A phenylalanine on a pairable β-strand is the landmark of this site on the target, a thioesterase domain-containing protein from Pseudomonadota. Beside the strand lie a helix and a histidine-bearing loop. All structures and outcomes here are computed rather than measured, and real binding may differ.

Target sequence: MPESTFTLADIDATLERVLAPWVRELGLRAEAVDADGVTLRLPFSESLRHAGGVVCGQVLMSAADTAMIVAIANALGNFRPMTTVSLTTNFMRPVIDGDVLVRANVLRLGKTVVFGEIELTGKDGKLAVQATTTYALL

Starting minibinder, 93 residues: DDYDADYTETVEVKREGDKIKMRFKAVNEDTGDEEVANITVNIKDLKSEKDIRAAAKGYAAKPKRVLSLFFGRELTDDDVINLLAWLMRHFSQ

The binder's first strand pairs with the target's, the backbones of binder E9, V11, V13 and R15 hydrogen bonding to target F91, T89, L87 and V85 respectively. Two binder helices add side-chain contacts. Both chains have an L87 and an F91. Each trial modifies the best design so far, called the parent.

With W86E installed, the binder is predicted to prove far inferior. W86, on its second helix, lies against target W22, Q58, M61 and S62 and hydrogen bonds to S62. Glutamate retains only the W22 contact, probably because a small, charged side chain cannot cover the surface that the indole spans.

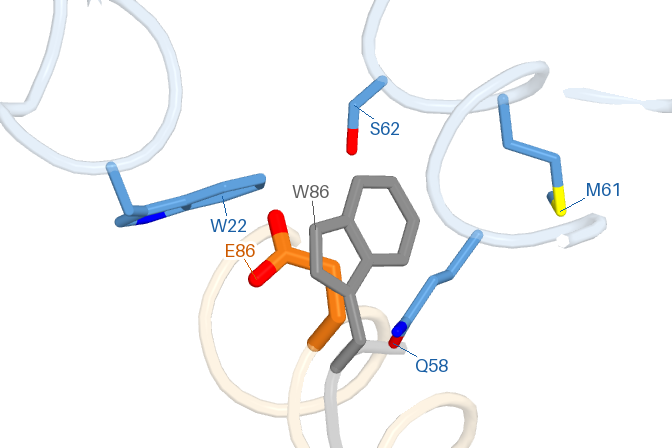
W86E beside target W22, Q58, M61 and S62, with the old side chain gray, the new one orange and target residues blue. Dashes in these pictures mark polar contacts in a single prediction; the description keeps to bonds found in a majority of the models.

Carrying L87K, the design is expected to bind more weakly than the parent. Leucine and lysine both rest on target M61 from the second helix, so the contacts alone do not explain the drop. A charge may be unwelcome beside the nonpolar methionine.

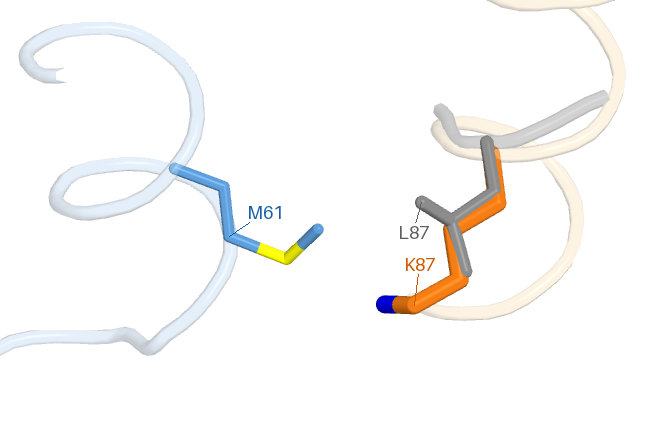
Binder L87K beside target M61.

If the binder undergoes V11N, its complex is predicted to form far less readily. V11 pairs with target T89 and leans on target F91, whereas the variant cannot be placed reliably. Asparagine is polar and a poorer strand former, which could undermine both packing and pairing.

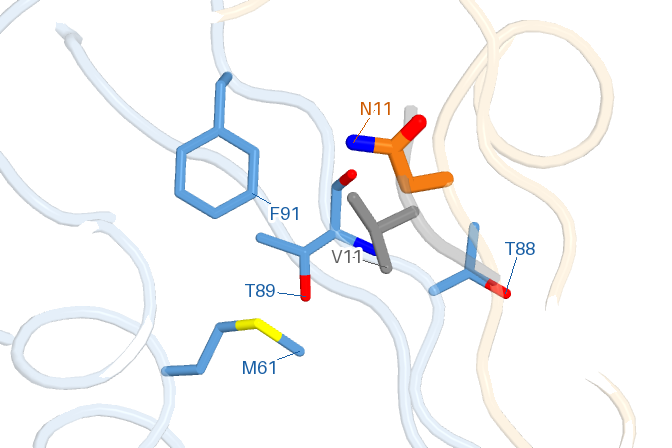
V11N laid onto the parent's pose, with target M61, T88, T89 and F91.

The V13K/L75F variant loses a great deal of predicted affinity. In the parent, V13 pairs with target L87, and loop residue L75 only grazes target H50. The variant has no dependable binding arrangement, and the damage cannot be assigned to either substitution.

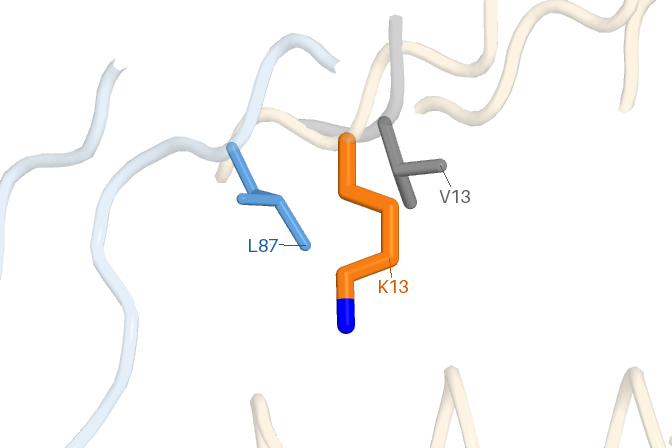
V13K beside target L87.

With F70Y/F91S installed, the binder is expected to prove about equivalent. On the first helix, Y70 keeps the phenylalanine's contact with target F91, reaches R93 and P94, and hydrogen bonds to the backbones of G57 and R93. On the second, serine gives up binder F91's packing against target T84 and S86. The pose shifts, and gains may offset losses. The starting design remains the parent.

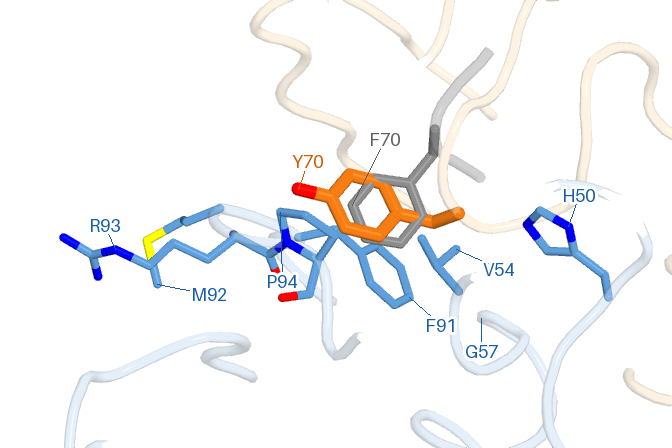
F70Y, with the parent laid onto the new pose, near target G57, F91, R93 and P94.

Carrying F70M/F91L, the design is modelled as a much weaker binder. The rings that met target F91, T84 and S86 both become aliphatic side chains, and no trustworthy pose emerges. Hydrophobicity alone seems insufficient at one or both positions.

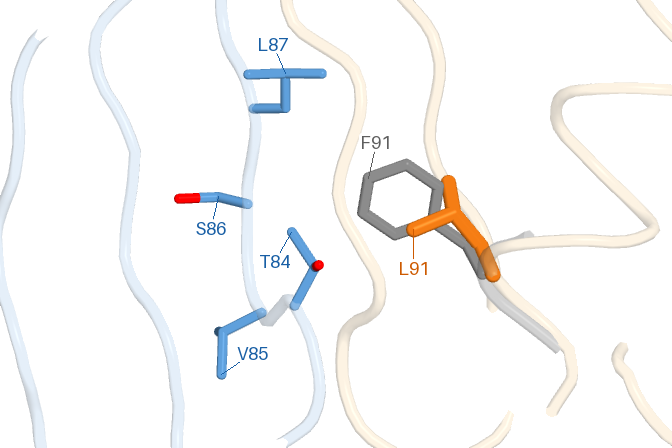
Binder F91L laid onto the parent's pose, with target T84, V85, S86 and L87.

If the binder undergoes R73G, its complex is predicted to form about as readily. The binder loop loses its contact with target G52, and binder F71 leaves target V54, while binder L69 settles against target F91, M92 and P94. The arginine appears dispensable, but the substitution is not kept.

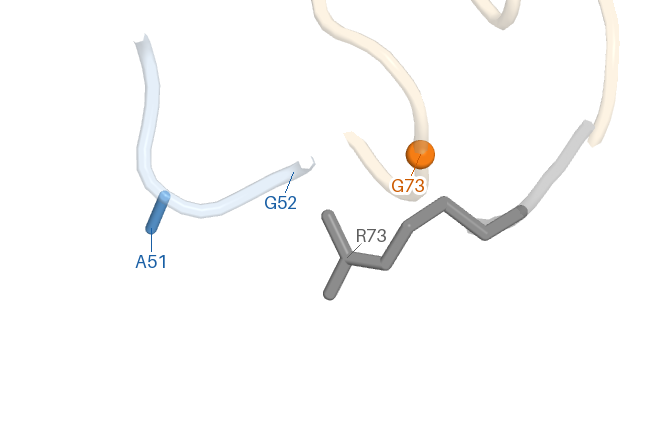
R73G beside target A51 and G52.

The T10H variant gains predicted affinity and becomes the parent. Either side chain hydrogen bonds from the first strand to target N90, so the local contacts explain little. The additions lie elsewhere, with binder F70 reaching target R93, binder L83 meeting target M61 and binder H90 meeting target T84.

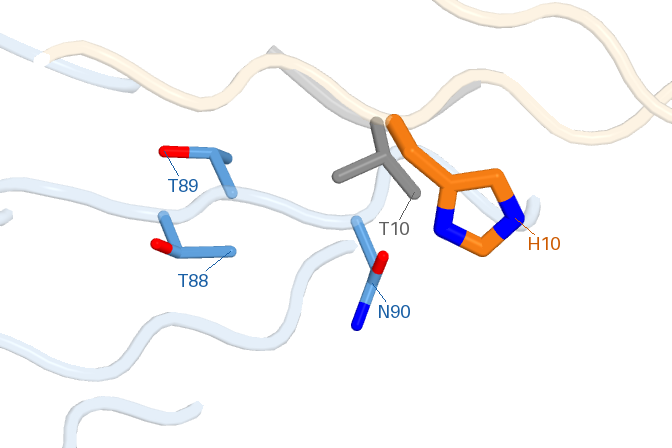
T10H beside target T88, T89 and N90.

With D1S/F71Y installed, the binder is predicted to prove superior, and both substitutions are carried forward. Position 1 makes no lasting contact in either form, and Y71, on the first helix, lies against target H50 and V54 as phenylalanine did. A hydroxyl might suit the polar histidine, but the contacts neither explain the gain nor show which substitution supplies it.

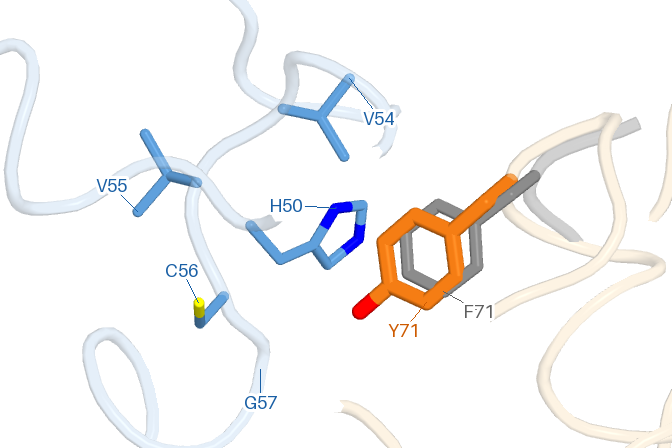
F71Y beside target H50, V54, V55, C56 and G57.

Carrying T8V/T76F, the design is expected to be a weaker binder than the parent. Both sites are peripheral: position 8 skims target F91 before and after, and loop position 76 loses a faint contact with target A51. Yet the pose shifts, taking binder F70 away from target M92, R93 and P94 toward G57 and M61. That displacement may be the cost, whichever substitution causes it.

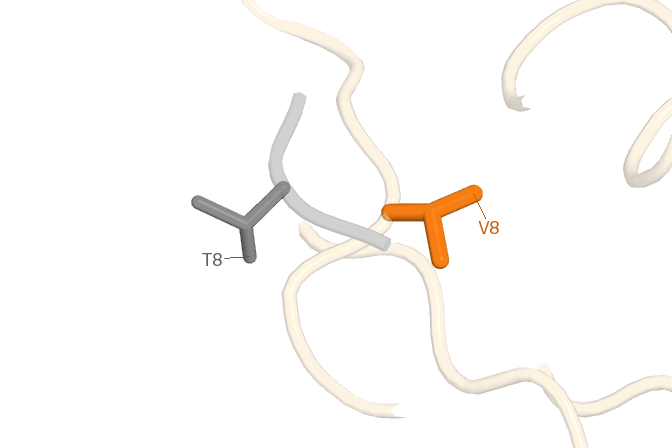
T8V, with the parent laid onto the new pose.

If the binder undergoes D79Q, its complex is predicted to form about as readily as before. This second-helix position still touches target H50, and glutamine adds a hydrogen bond to it. The bond may merely replace one to water, and the parent keeps aspartate.

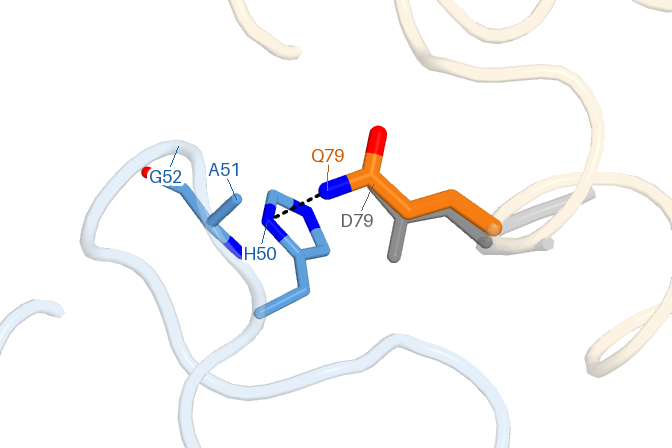
D79Q beside target H50, A51 and G52.

The V11Y variant loses computed affinity. Tyrosine preserves the pairing with target T89 and the contact with target F91, and also reaches target M61, but binder L83 loses its own hold on that methionine. The ring probably crowds this space. Together with V11N, this suggests a need for a compact, nonpolar side chain.

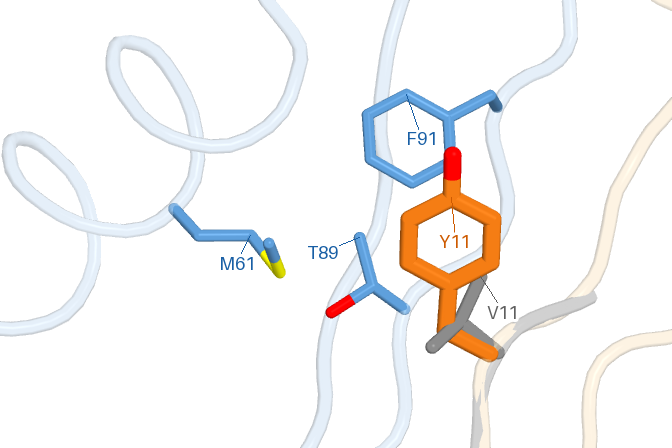
V11Y beside target M61, T89 and F91.

With Y71Q installed, the binder is expected to prove roughly equivalent. Glutamine exchanges packing against target H50 and V54 for a hydrogen bond to H50. This patch apparently accepts either a ring or a polar partner, and tyrosine stays in the parent.

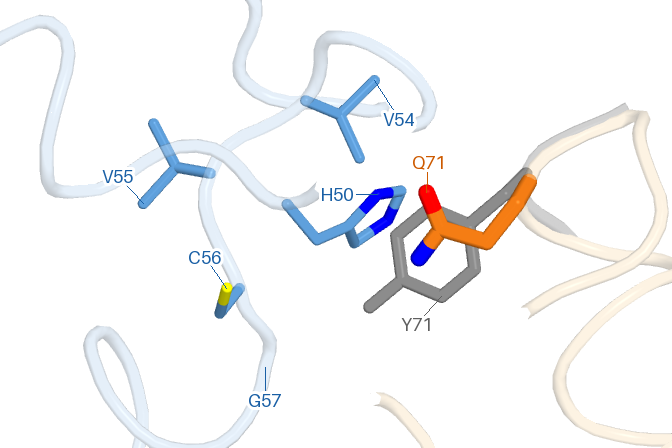
Y71Q beside target H50, V54, V55, C56 and G57.

Carrying R15K, the design is modelled as binding much like the parent, which is retained. The bond to target V85 survives, although binder Y71 slips off target H50. Because that bond joins two backbones, it is plausibly indifferent to which long, basic side chain is present.

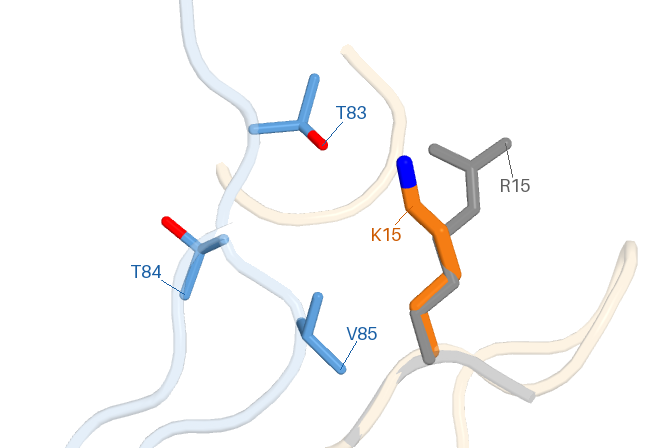
R15K beside target T83, T84 and V85.

If the binder undergoes F70L, its complex is predicted to form far less readily. F70 spreads across target F91, M92, R93 and P94, of which leucine reaches only F91. A flat ring likely fits this phenylalanine and proline surface better. That reading agrees with the earlier double substitutions, where the pair containing tyrosine is tolerated and the pair containing methionine is not.

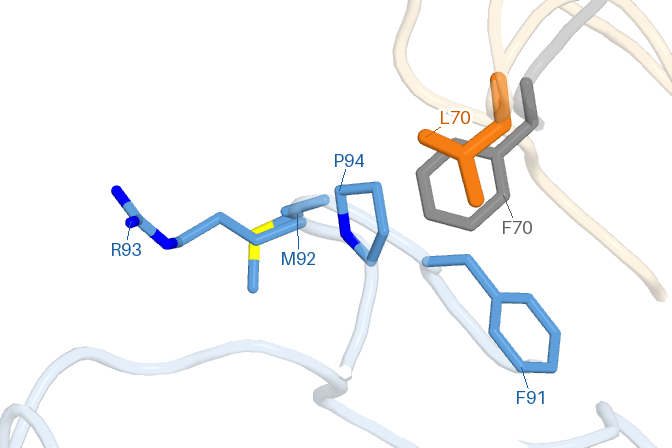
F70L beside target F91, M92, R93 and P94.

The H10T variant gains predicted affinity and becomes the parent. The hydrogen bond to target N90 persists, leaving the gain unexplained by contacts. This substitution undoes T10H, itself favored before D1S/F71Y was present. The preference may depend on background or reflect variability in the predictions, so neither residue is clearly better in general.

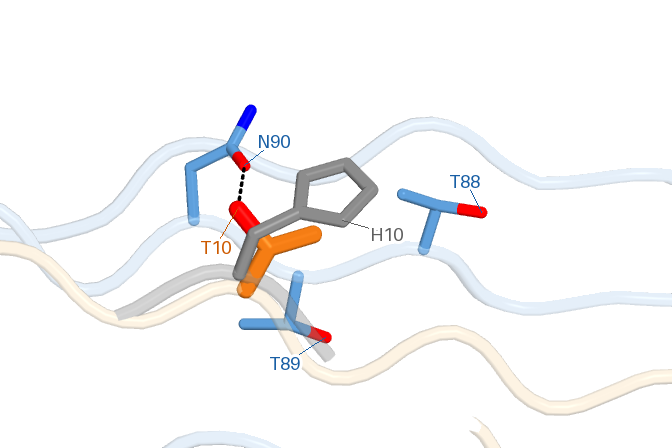
H10T beside target T88, T89 and N90.

With D79F/Q93K installed, the binder is predicted to prove inferior. In this parent, D79 touches target H50 and hydrogen bonds to the backbone of A51. Phenylalanine keeps H50 and reaches target C56 but cannot make that bond, and binder Y71 and L75 both come away from H50. Position 93 only brushes target T83 either way. Disruption around H50 is a plausible cause, though the two substitutions are not tested separately.

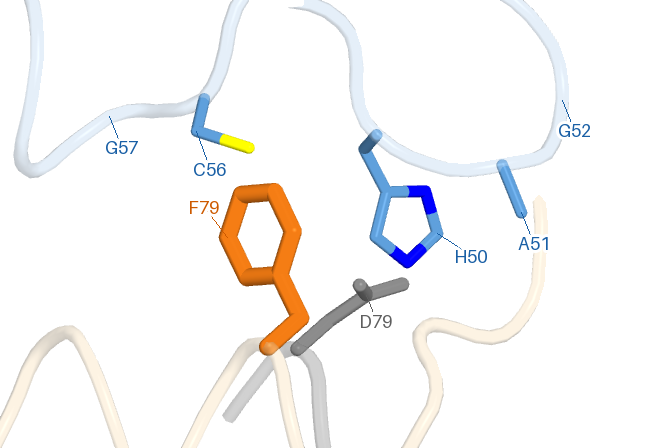
D79F beside target H50, A51, G52, C56 and G57.

The best design overall is the parent produced by H10T. It differs from the start only by D1S/F71Y, has a confidently modelled interface and is predicted to bind far better.

Its sequence: SDYDADYTETVEVKREGDKIKMRFKAVNEDTGDEEVANITVNIKDLKSEKDIRAAAKGYAAKPKRVLSLFYGRELTDDDVINLLAWLMRHFSQ

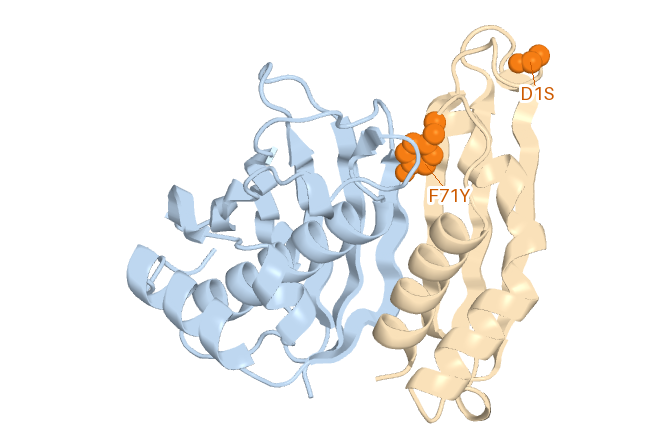
The whole final complex, with the target pale blue, the binder pale orange and the side chains that differ from the start as orange spheres.

The predictions favor a binder that pairs positions 9, 11, 13 and 15 with the target strand from F91 to V85. Along that binder strand, they favor a compact, nonpolar valine at 11, while threonine or histidine at 10 can hydrogen bond to target N90. On the binder helices, they favor an aromatic ring at 70 over target F91 to P94, tryptophan at 86 against target W22, Q58, M61 and S62, and leucine at 87 on target M61. Binder H90, bonded to target D65 and T84, and binder F91, lying along the target strand, complete the modelled interface, though neither is varied alone.

There is more latitude near target H50, where tyrosine or glutamine serves at binder position 71 and aspartate or glutamine at 79. The substitutions to avoid are those that put a charge at 86 or 87, a polar or bulky residue at 11, or an aliphatic side chain at 70. V13K/L75F, T8V/T76F and D79F/Q93K are disfavored as pairs.